# Mutating a nanobody against a bacterial adenine-specific DNA-methyltransferase

The starting design is a nanobody with this sequence: QVQLVESGGGSVQAGGSLRLSCAASGSISDIKWMGWFRQAPGKEREGVAALLTGSNYKYYADSVKGRFTVSLDNAKNTVYLQMNSLKPEDTALYYCAARDDPYYEPGIPSRYDYWGQGTQVTVSA

Its target, a bacterial adenine-specific DNA-methyltransferase or possibly one domain of it, is: MKRTNTELARNLRREQTPAERLLWNHLNAKQLGSLKFRRQHPIGDYIVDFVCPAKLLIIELDGGQHDEANNRINDAQRAKVLEAMGYQVIRFWNSEVLQNPEGVILVIRQCLGFVE

The predicted pose of the binder on its target:
Amino acid sequence: MKRTNTELARNLRREQTPAERLLWNHLNAKQLGSLKFRRQHPIGDYIVDFVCPAKLLIIELDGGQHDEANNRINDAQRAKVLEAMGYQVIRFWNSEVLQNPEGVILVIRQCLGFVE
Amino acid sequence: QVQLVESGGGSVQAGGSLRLSCAASGSISDIKWMGWFRQAPGKEREGVAALLTGSNYKYYADSVKGRFTVSLDNAKNTVYLQMNSLKPEDTALYYCAARDDPYYEPGIPSRYDYWGQGTQVTVSA
Repeated sequence: MKRTNTELARNLRREQTPAERLLWNHLNAKQLGSLKFRRQHPIGDYIVDFVCPAKLLIIELDGGQHDEANNRINDAQRAKVLEAMGYQVIRFWNSEVLQNPEGVILVIRQCLGFVE
Repeated sequence: QVQLVESGGGSVQAGGSLRLSCAASGSISDIKWMGWFRQAPGKEREGVAALLTGSNYKYYADSVKGRFTVSLDNAKNTVYLQMNSLKPEDTALYYCAARDDPYYEPGIPSRYDYWGQGTQVTVSA
């Protein structure tokens, strides 16, 4: 294979947003049920914001507008590809993470299979 | 494109139960969220319950938690809404809806792209 996802990730890696930093503070160091998360991780041709490999869960954050139809189309296509590889994908708006981080963590815990 | 067909509506007395079904067909492998919405006379359409396909996550409106259960039968491509302990306030036209993106907005009607025709639920005192 030419031009691996790791090479693309190194070349395209960006600074974390405030929402990404906030969410990572809750996910790192196995804080959720001793599950390891990775950030800015290559999967297929994509760089995902967060992944829990043991549970095949991808979490993506987005700073776009709720009403942007093109963002929805592109994100739906991205999700289809990642799901064909066996992952479940959920996206949150950055505003949801910043305004209600505890609610977002509750949703993530349920996606991971924890009873709440 | 996705087609959704609801069934199972009807009339029951308060305290009774009903089970709604929504058969999905078409490009169903693309669907990420399936949910139930309702609209009572003179009110706006509201989210009732939803599930994220391929996960254990289920969303419920506060007014129905503990009484309603949403589930998916993958073999039949059918989502169900089990409604227990029904109240007159649950009287509404119930809609099945679906969307093909992974955004967490399970109870927002404007975010859903595919809709069934609706099935009436009437709960008498």

Numbering runs sequentially along each chain, not by an antibody scheme. Every structure and outcome here is predicted, not measured.

The binder's CDR3 lies along a target strand, with P102 and Y104 making backbone hydrogen bonds to target R91 and Y103 reaching target D62, D75 and W93. Binder D101 and D113 form salt bridges with target R72. In CDR2, L52 rests on target I90, and Y57 on target V107 and Q110. In CDR1, D30 and K32 pair with target K80 and E83.

Each trial mutates the running best, initially the starting design, and is compared with it. Mutations carry forward only where stated.

## Trial 1: R111→G

Problem: Binder R111, in CDR3, hydrogen-bonds to the backbone of target H66 and, through its own backbone, to target R72, whose positive charge lies close by. Does R111→G weaken or strengthen the predicted association?

Solution: It does neither, and the running best stays. Glycine loses the H66 bond but keeps the backbone bond to R72. Relief from charge repulsion may offset the loss.

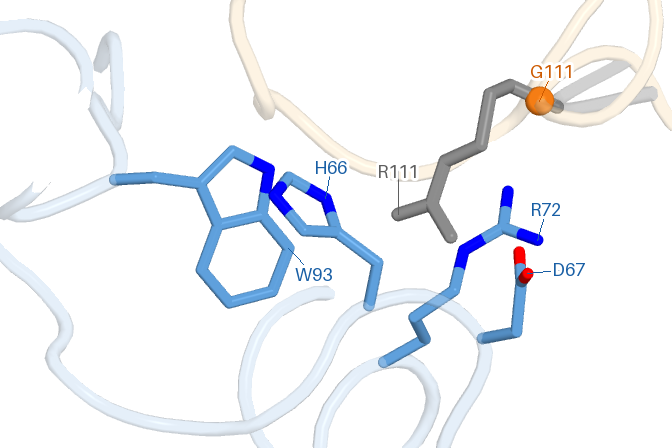
R111→G near target H66, D67, R72 and W93, with the old side chain gray, the new residue orange and the target's residues blue. Throughout, dashed lines are the polar contacts of just the one model drawn; a bond that most other predictions lack is treated as absent in the text.

## Trial 2: N56→L, R99→D, D100→G

Problem: Binder N56, in CDR2, grazes target Q110 and G113. In CDR3, R99 sits near the like-charged target R72, and D100 brushes target A76. What's the binding verdict on N56→L, R99→D and D100→G?

Solution: Unfavorable: much weaker predicted binding. The binder has no reliable placement, so new contacts cannot be read. Reversing a charge and adding a flexible glycine might unsettle CDR3, but no single mutation can be blamed.

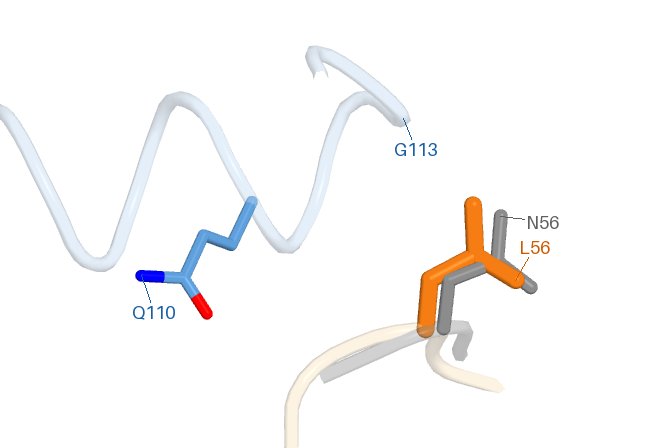
N56→L beside target Q110 and G113.

## Trial 3: N56→S, E105→S

Problem: Binder N56 only skims the target, while E105, in CDR3, hydrogen-bonds to target H66 and W93 and lies against the tryptophan. How would binding shift with N56→S and E105→S?

Solution: It would likely weaken sharply. S56 stays peripheral and S105 hardly reaches W93. Binder S55 gains a hydrogen bond to target Q88, but R111 loses its bond to target R72. The short serine's lost contacts may contribute, though the mutations are not separated.

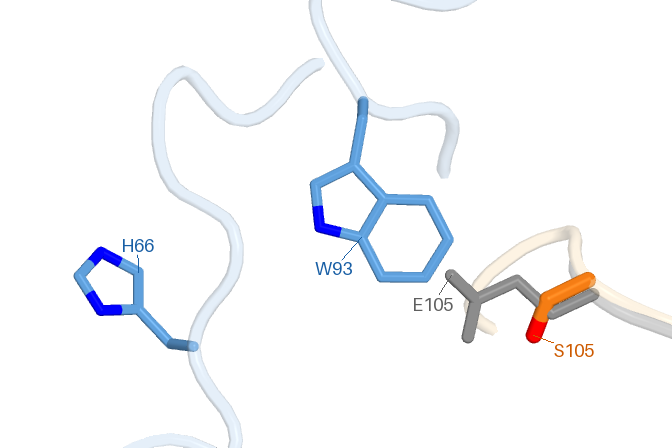
E105→S beside target H66 and W93.

## Trial 4: K58→N, P102→T

Problem: Binder K58, in CDR2, has only slight contact with target Q110. P102 nestles against target A79, V89 and R91 and bonds to the R91 backbone. Should I expect K58→N and P102→T to leave binding intact, or change it?

Solution: The prediction is a change for the better, and both mutations enter the running best. N58 remains marginal. T102 keeps the V89 contact and the backbone bond, while binder Y103 loses a hydrogen bond to R91. The contacts do not explain the gain. Threonine suits an extended backbone and may sit more easily along the target strand, but either mutation could be responsible.

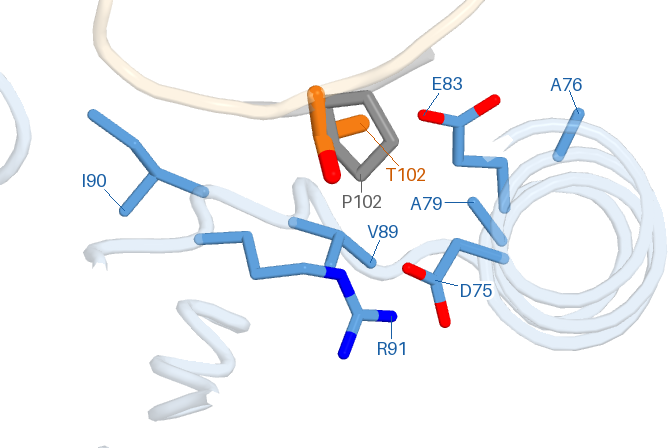
P102→T among target D75, A79, V89, I90 and R91.

## Trial 5: Y57→L, D101→L, Y103→K

Problem: Binder Y57 lies on target V107 and Q110, and D101 salt-bridges target R72. Y103 hydrogen-bonds to target D62 and D75 and packs against R91 and W93. With Y57→L, D101→L and Y103→K, does the binder become less sticky?

Solution: Yes, it is predicted to be less sticky. Binder L57 keeps its partners and adds target C111. L101 touches target R72, D75 and A76 but cannot form a salt bridge. K103 pairs with D62, yet brings positive charge near R91, and binder T102 loses its backbone bond to that residue. These losses plausibly outweigh the new ion pair.

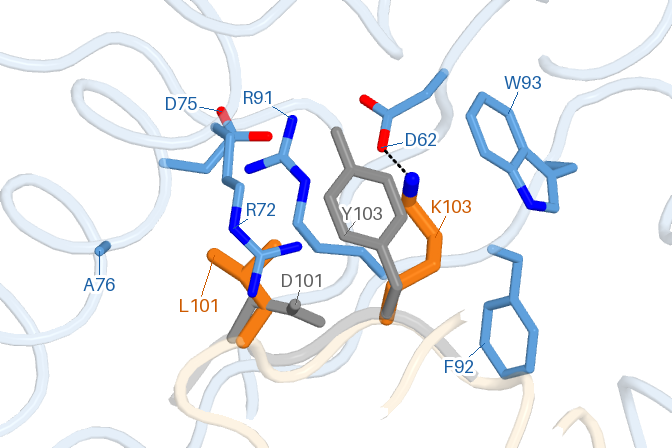
Y103→K and D101→L among target D62, R72, D75, R91 and W93.

## Trial 6: D30→E, R99→T

Problem: Binder D30, in CDR1, forms a salt bridge with target K80, and R99 lies close to target R72. Do D30→E and R99→T weaken or strengthen the association?

Solution: They weaken it greatly in the prediction, leaving no dependable pose. Glutamate retains the charge at position 30, which makes R99→T the likelier suspect, without proving it.

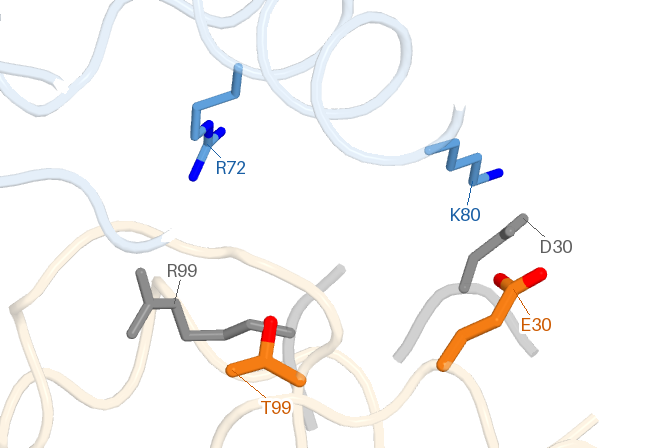
D30→E and R99→T, with target K80 and R72.

## Trial 7: R99→F

Problem: Binder R99's only notable encounter with the target is its apparently repulsive approach to R72. What's the binding verdict on R99→F alone?

Solution: Unfavorable: far weaker computed binding. F99 makes no lasting target contact, and binder R111 loses its backbone bond to R72. The contacts hardly explain so large a drop. Since the variants with aspartate and threonine here also fare badly, arginine may support the shape of CDR3.

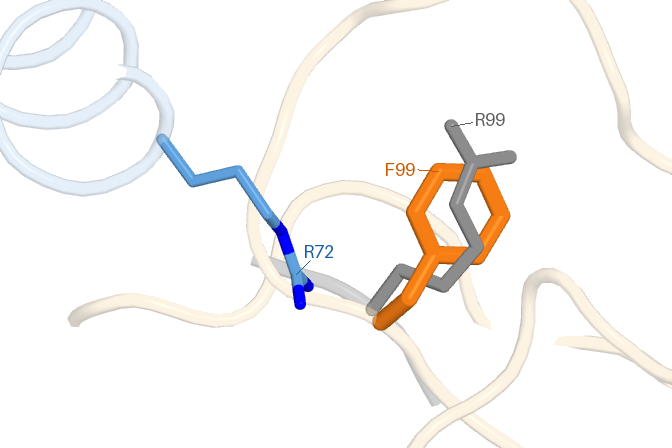
R99→F near target R72.

## Trial 8: L52→I, T102→V

Problem: Binder L52 rests on target I90, while T102 touches target V89 and bonds to the R91 backbone. How would binding shift with L52→I and T102→V?

Solution: It would likely weaken a great deal. I52 only grazes target Q88 and I90, while V102 keeps threonine's contacts. Binder S55 gains a bond to Q88 and Y57 reaches target C111, but R111 loses its bond to target R72. Isoleucine's branching or the missing threonine hydroxyl could matter; the contacts do not settle it.

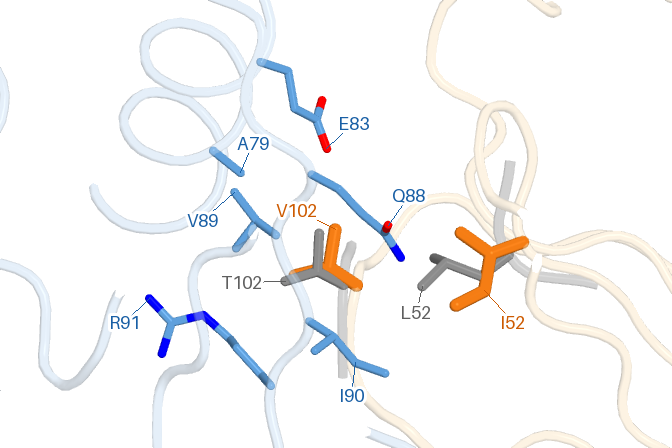
T102→V and L52→I near target Q88, V89, I90 and R91.

## Trial 9: D100→E

Problem: Binder D100 lightly touches target R72 and A76. Should I expect D100→E to leave binding intact, or change it?

Solution: Expect a change for the better, and E100 joins the running best. It still only brushes A76, but binder T102 now packs against target D75. The benefit seems indirect: a longer side chain with the same charge may let the loop settle closer to this target helix.

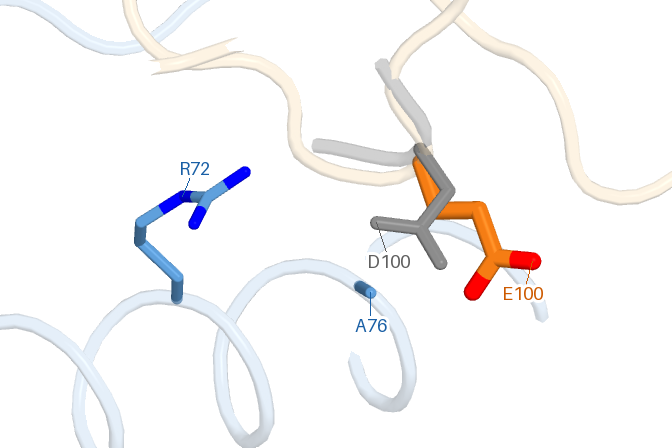
D100→E beside target R72 and A76.

## Trial 10: S55→L, E105→A

Problem: Binder S55, in CDR2, touches target Q88. E105 packs against and hydrogen-bonds to target W93, near the like-charged target E68. With S55→L and E105→A, does the binder become less sticky?

Solution: Yes, less sticky, by prediction. L55 contacts target L57 and Q88, and A105 touches W93 without the hydrogen bond. CDR3 contacts shift: Y103 gains bonds to target D75 and R91, but T102 loses its backbone bond to D75 and D101 its packing on target R72. The added leucine contact apparently does not offset the losses.

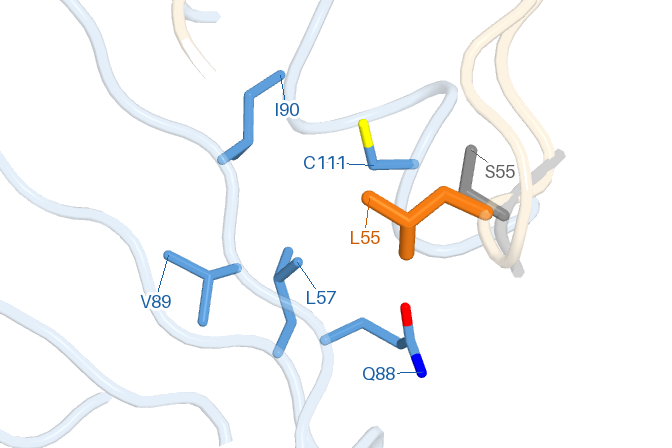
S55→L near target L57, Q88 and I90.

## Trial 11: E105→Q

Problem: Binder E105 bonds to target W93 while lying near the negative target E68. Does E105→Q, which keeps the length but removes the charge, weaken or strengthen the association?

Solution: It weakens the modelled association. Q105 merely skims target W93 and E96. In this setting, holding W93 seems worth more than escaping the repulsion from E68.

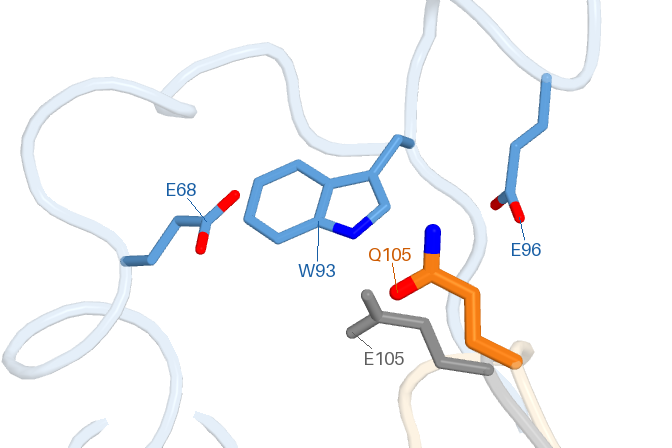
E105→Q near target E68, W93 and E96.

## Trial 12: L52→G, S55→L, E105→A

Problem: Binder L52 lies on target I90, S55 on target Q88, and E105 on target W93. What's the binding verdict on L52→G, S55→L and E105→A?

Solution: Favorable: stronger predicted binding, and all three enter the running best. G52 and A105 make no persistent target contact, but L55 now covers both Q88 and I90. Binder N56 gains a backbone bond to Q88 and touches target C111, and N58 gains a backbone bond to target Q110. R111 loses its bond to target R72.

Only L52→G distinguishes this from trial 10, so it makes the difference in this combination. Removing that side chain probably lets L55 reach the hydrophobic I90 and draws CDR2 closer, enough to cover the loss of E105's contacts.

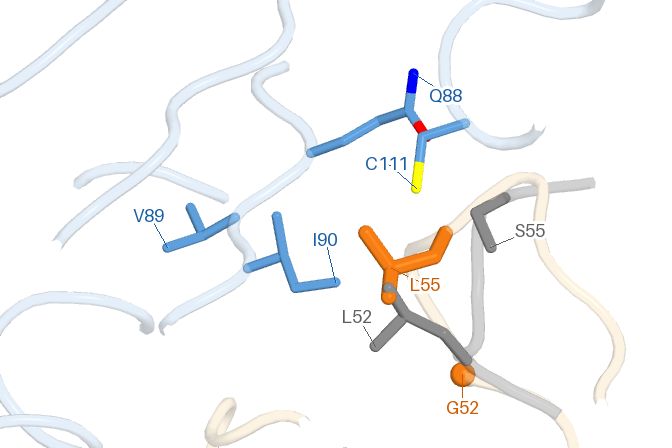
S55→L and L52→G near target Q88, I90 and C111.

## Trial 13: Y57→L, Y103→E

Problem: Binder Y57 spans target V107, Q110 and C111. Y103 hydrogen-bonds to target D62 and also packs against R72, D75, R91 and W93. How would binding shift with Y57→L and Y103→E?

Solution: It would probably weaken severely. Binder L57 keeps the same partners. E103 touches R91 and bonds to W93 but loses the rest. Binder D101 gains a salt bridge to R91 and G54 a backbone bond to target Q88, while N56 loses its Q88 and C111 contacts. An acid near D62 and D75 is a plausible liability, though Y57→L may contribute.

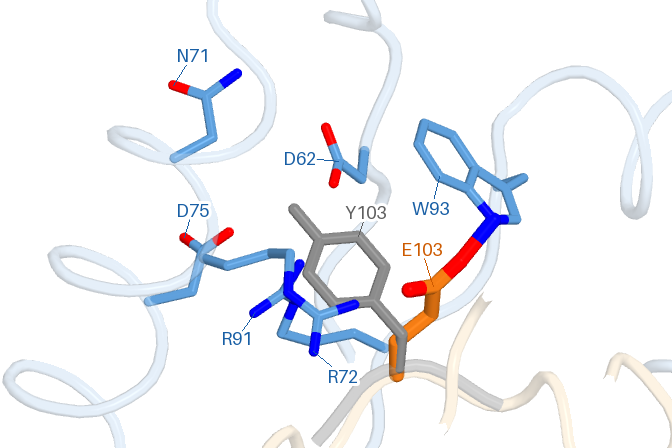
Y103→E among target D62, R72, D75, R91 and W93.

## Trial 14: N56→G, R111→L

Problem: Binder N56 makes a backbone bond to target Q88 and touches C111. Binder R111 now salt-bridges target E68 and lies on W93. Should I expect N56→G and R111→L to leave binding intact, or change it?

Solution: Expect a large change for the worse. G56 only grazes target Q110, and binder N58 loses its bond there, although G54 picks up one to Q88. L111 packs against target H66, R72 and W93 and bonds to R72 through its backbone, but gives up the salt bridge. A looser CDR2 or the lost ion pair could be responsible. Trial 1's tolerance of glycine at 111 may not apply here, since that design lacks the E68 pairing.

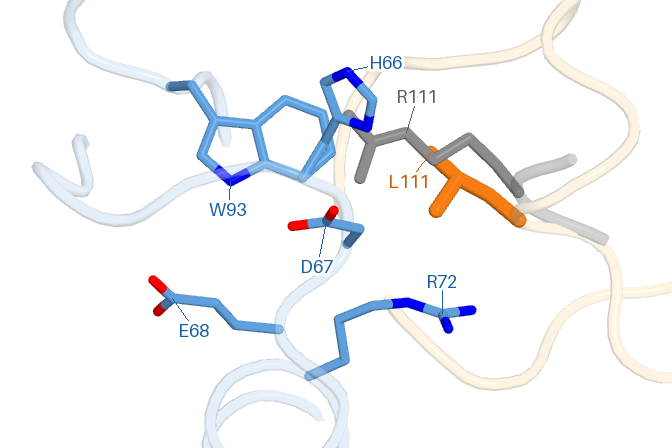
R111→L among target H66, E68, R72 and W93.

## Trial 15: Y103→T

Problem: Binder Y103 reaches past target R91 and W93 to hydrogen-bond with D62, also touching R72 and D75. With Y103→T alone, does the binder become less sticky?

Solution: Yes, it is computed to be less sticky. T103 retains only R91 and W93. Binder D101 comes near the like-charged target D67, and Y57 slips off target C111. Lysine and glutamate also appear in weaker variants, suggesting that this site favors a broad ring with a far-reaching hydroxyl.

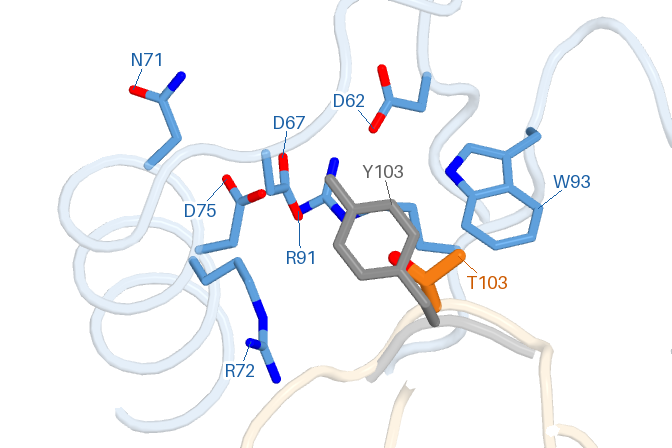
Y103→T among target D62, R72, D75, R91 and W93.

## Trial 16: N58→T, D101→R, Y104→L

Problem: Binder N58 makes a backbone bond to target Q110, and D101 salt-bridges target R72 near D75. Y104 lies on target I90, F92 and V107 and bonds to the R91 backbone. Do N58→T, D101→R and Y104→L weaken or strengthen the association?

Solution: They weaken it drastically in the prediction, and no trustworthy pose remains. Arginine at 101 would replace attraction to R72 with repulsion, but its share of the loss is unknown.

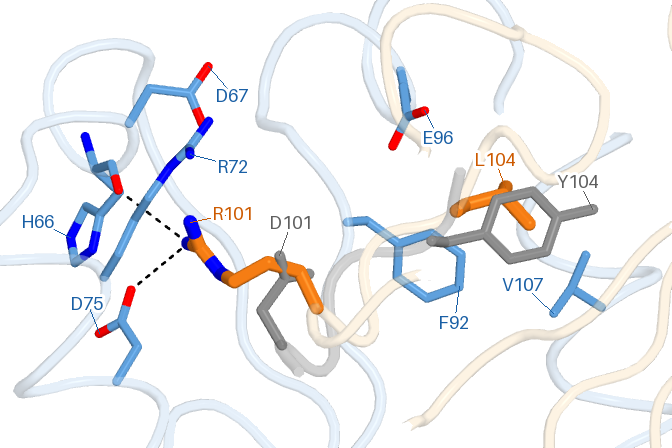
Y104→L and D101→R near target R72, D75, F92 and V107.

## Trial 17: N58→K, Y104→L

Problem: Binder N58 holds target Q110 through a backbone bond, and Y104 covers the hydrophobic patch of target I90, F92 and V107. What's the binding verdict on N58→K and Y104→L?

Solution: Unfavorable: much weaker predicted binding. Both new residues keep their predecessors' contacts, though binder Y57 loses target C111 and Y103 loses target R72. Leucine may fill the patch less fully than tyrosine, but the restored lysine could also contribute.

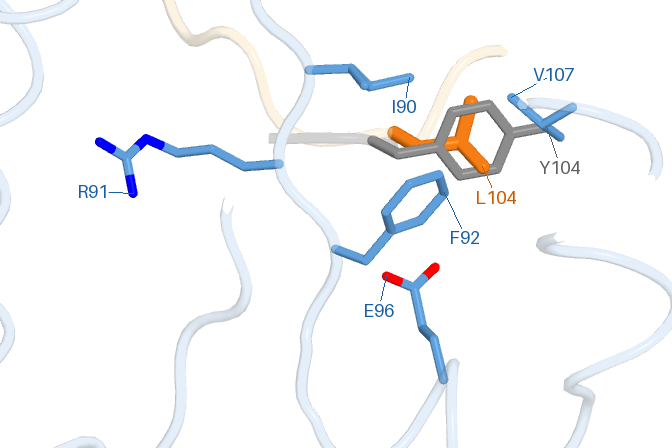
Y104→L against target I90, R91, F92 and V107.

## The overall best design

The best design comes from trial 12 and carries L52→G, S55→L, K58→N, D100→E, P102→T and E105→A. It has a confidently modelled interface and is predicted to bind far better than the starting design.

Its sequence is: QVQLVESGGGSVQAGGSLRLSCAASGSISDIKWMGWFRQAPGKEREGVAALGTGLNYNYYADSVKGRFTVSLDNAKNTVYLQMNSLKPEDTALYYCAAREDTYYAPGIPSRYDYWGQGTQVTVSA

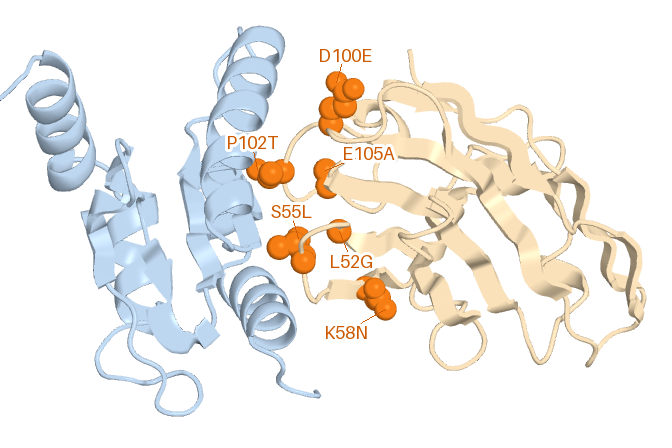
The final complex, with the target pale blue, the binder pale orange and the side chains that differ from the start as orange spheres.

## What this target wants from a binder

The predictions favor a CDR3 that pairs with the target strand at R91 through the backbones of binder residues 102 and 104. Threonine at 102 also hydrogen-bonds to target D75. Tyrosine is favored at 103, reaching target D62, and probably at 104, covering target I90, F92 and V107.

In CDR2, they favor leucine at 55 on target Q88 and I90, together with glycine at 52 to make room. Binder N56 and N58 supply backbone bonds to target Q88 and Q110, and Y57 covers target V107, Q110 and C111.

Complementary charges surround this core: binder D101 and D113 with target R72, binder R111 with target E68, and binder D30 and K32 with target K80 and E83. Glutamate is preferred to aspartate at binder position 100, despite little direct contact.

The predictions argue against replacing binder R99, even though it looks repulsive, and against shrinking Y103. Giving up E105 comes out ahead only alongside the remodelled CDR2. Charged residues at 103, loss of the acid at 101, and leucine at 57 or 104 appear only in weaker designs, though always with other mutations, so those cautions are less certain.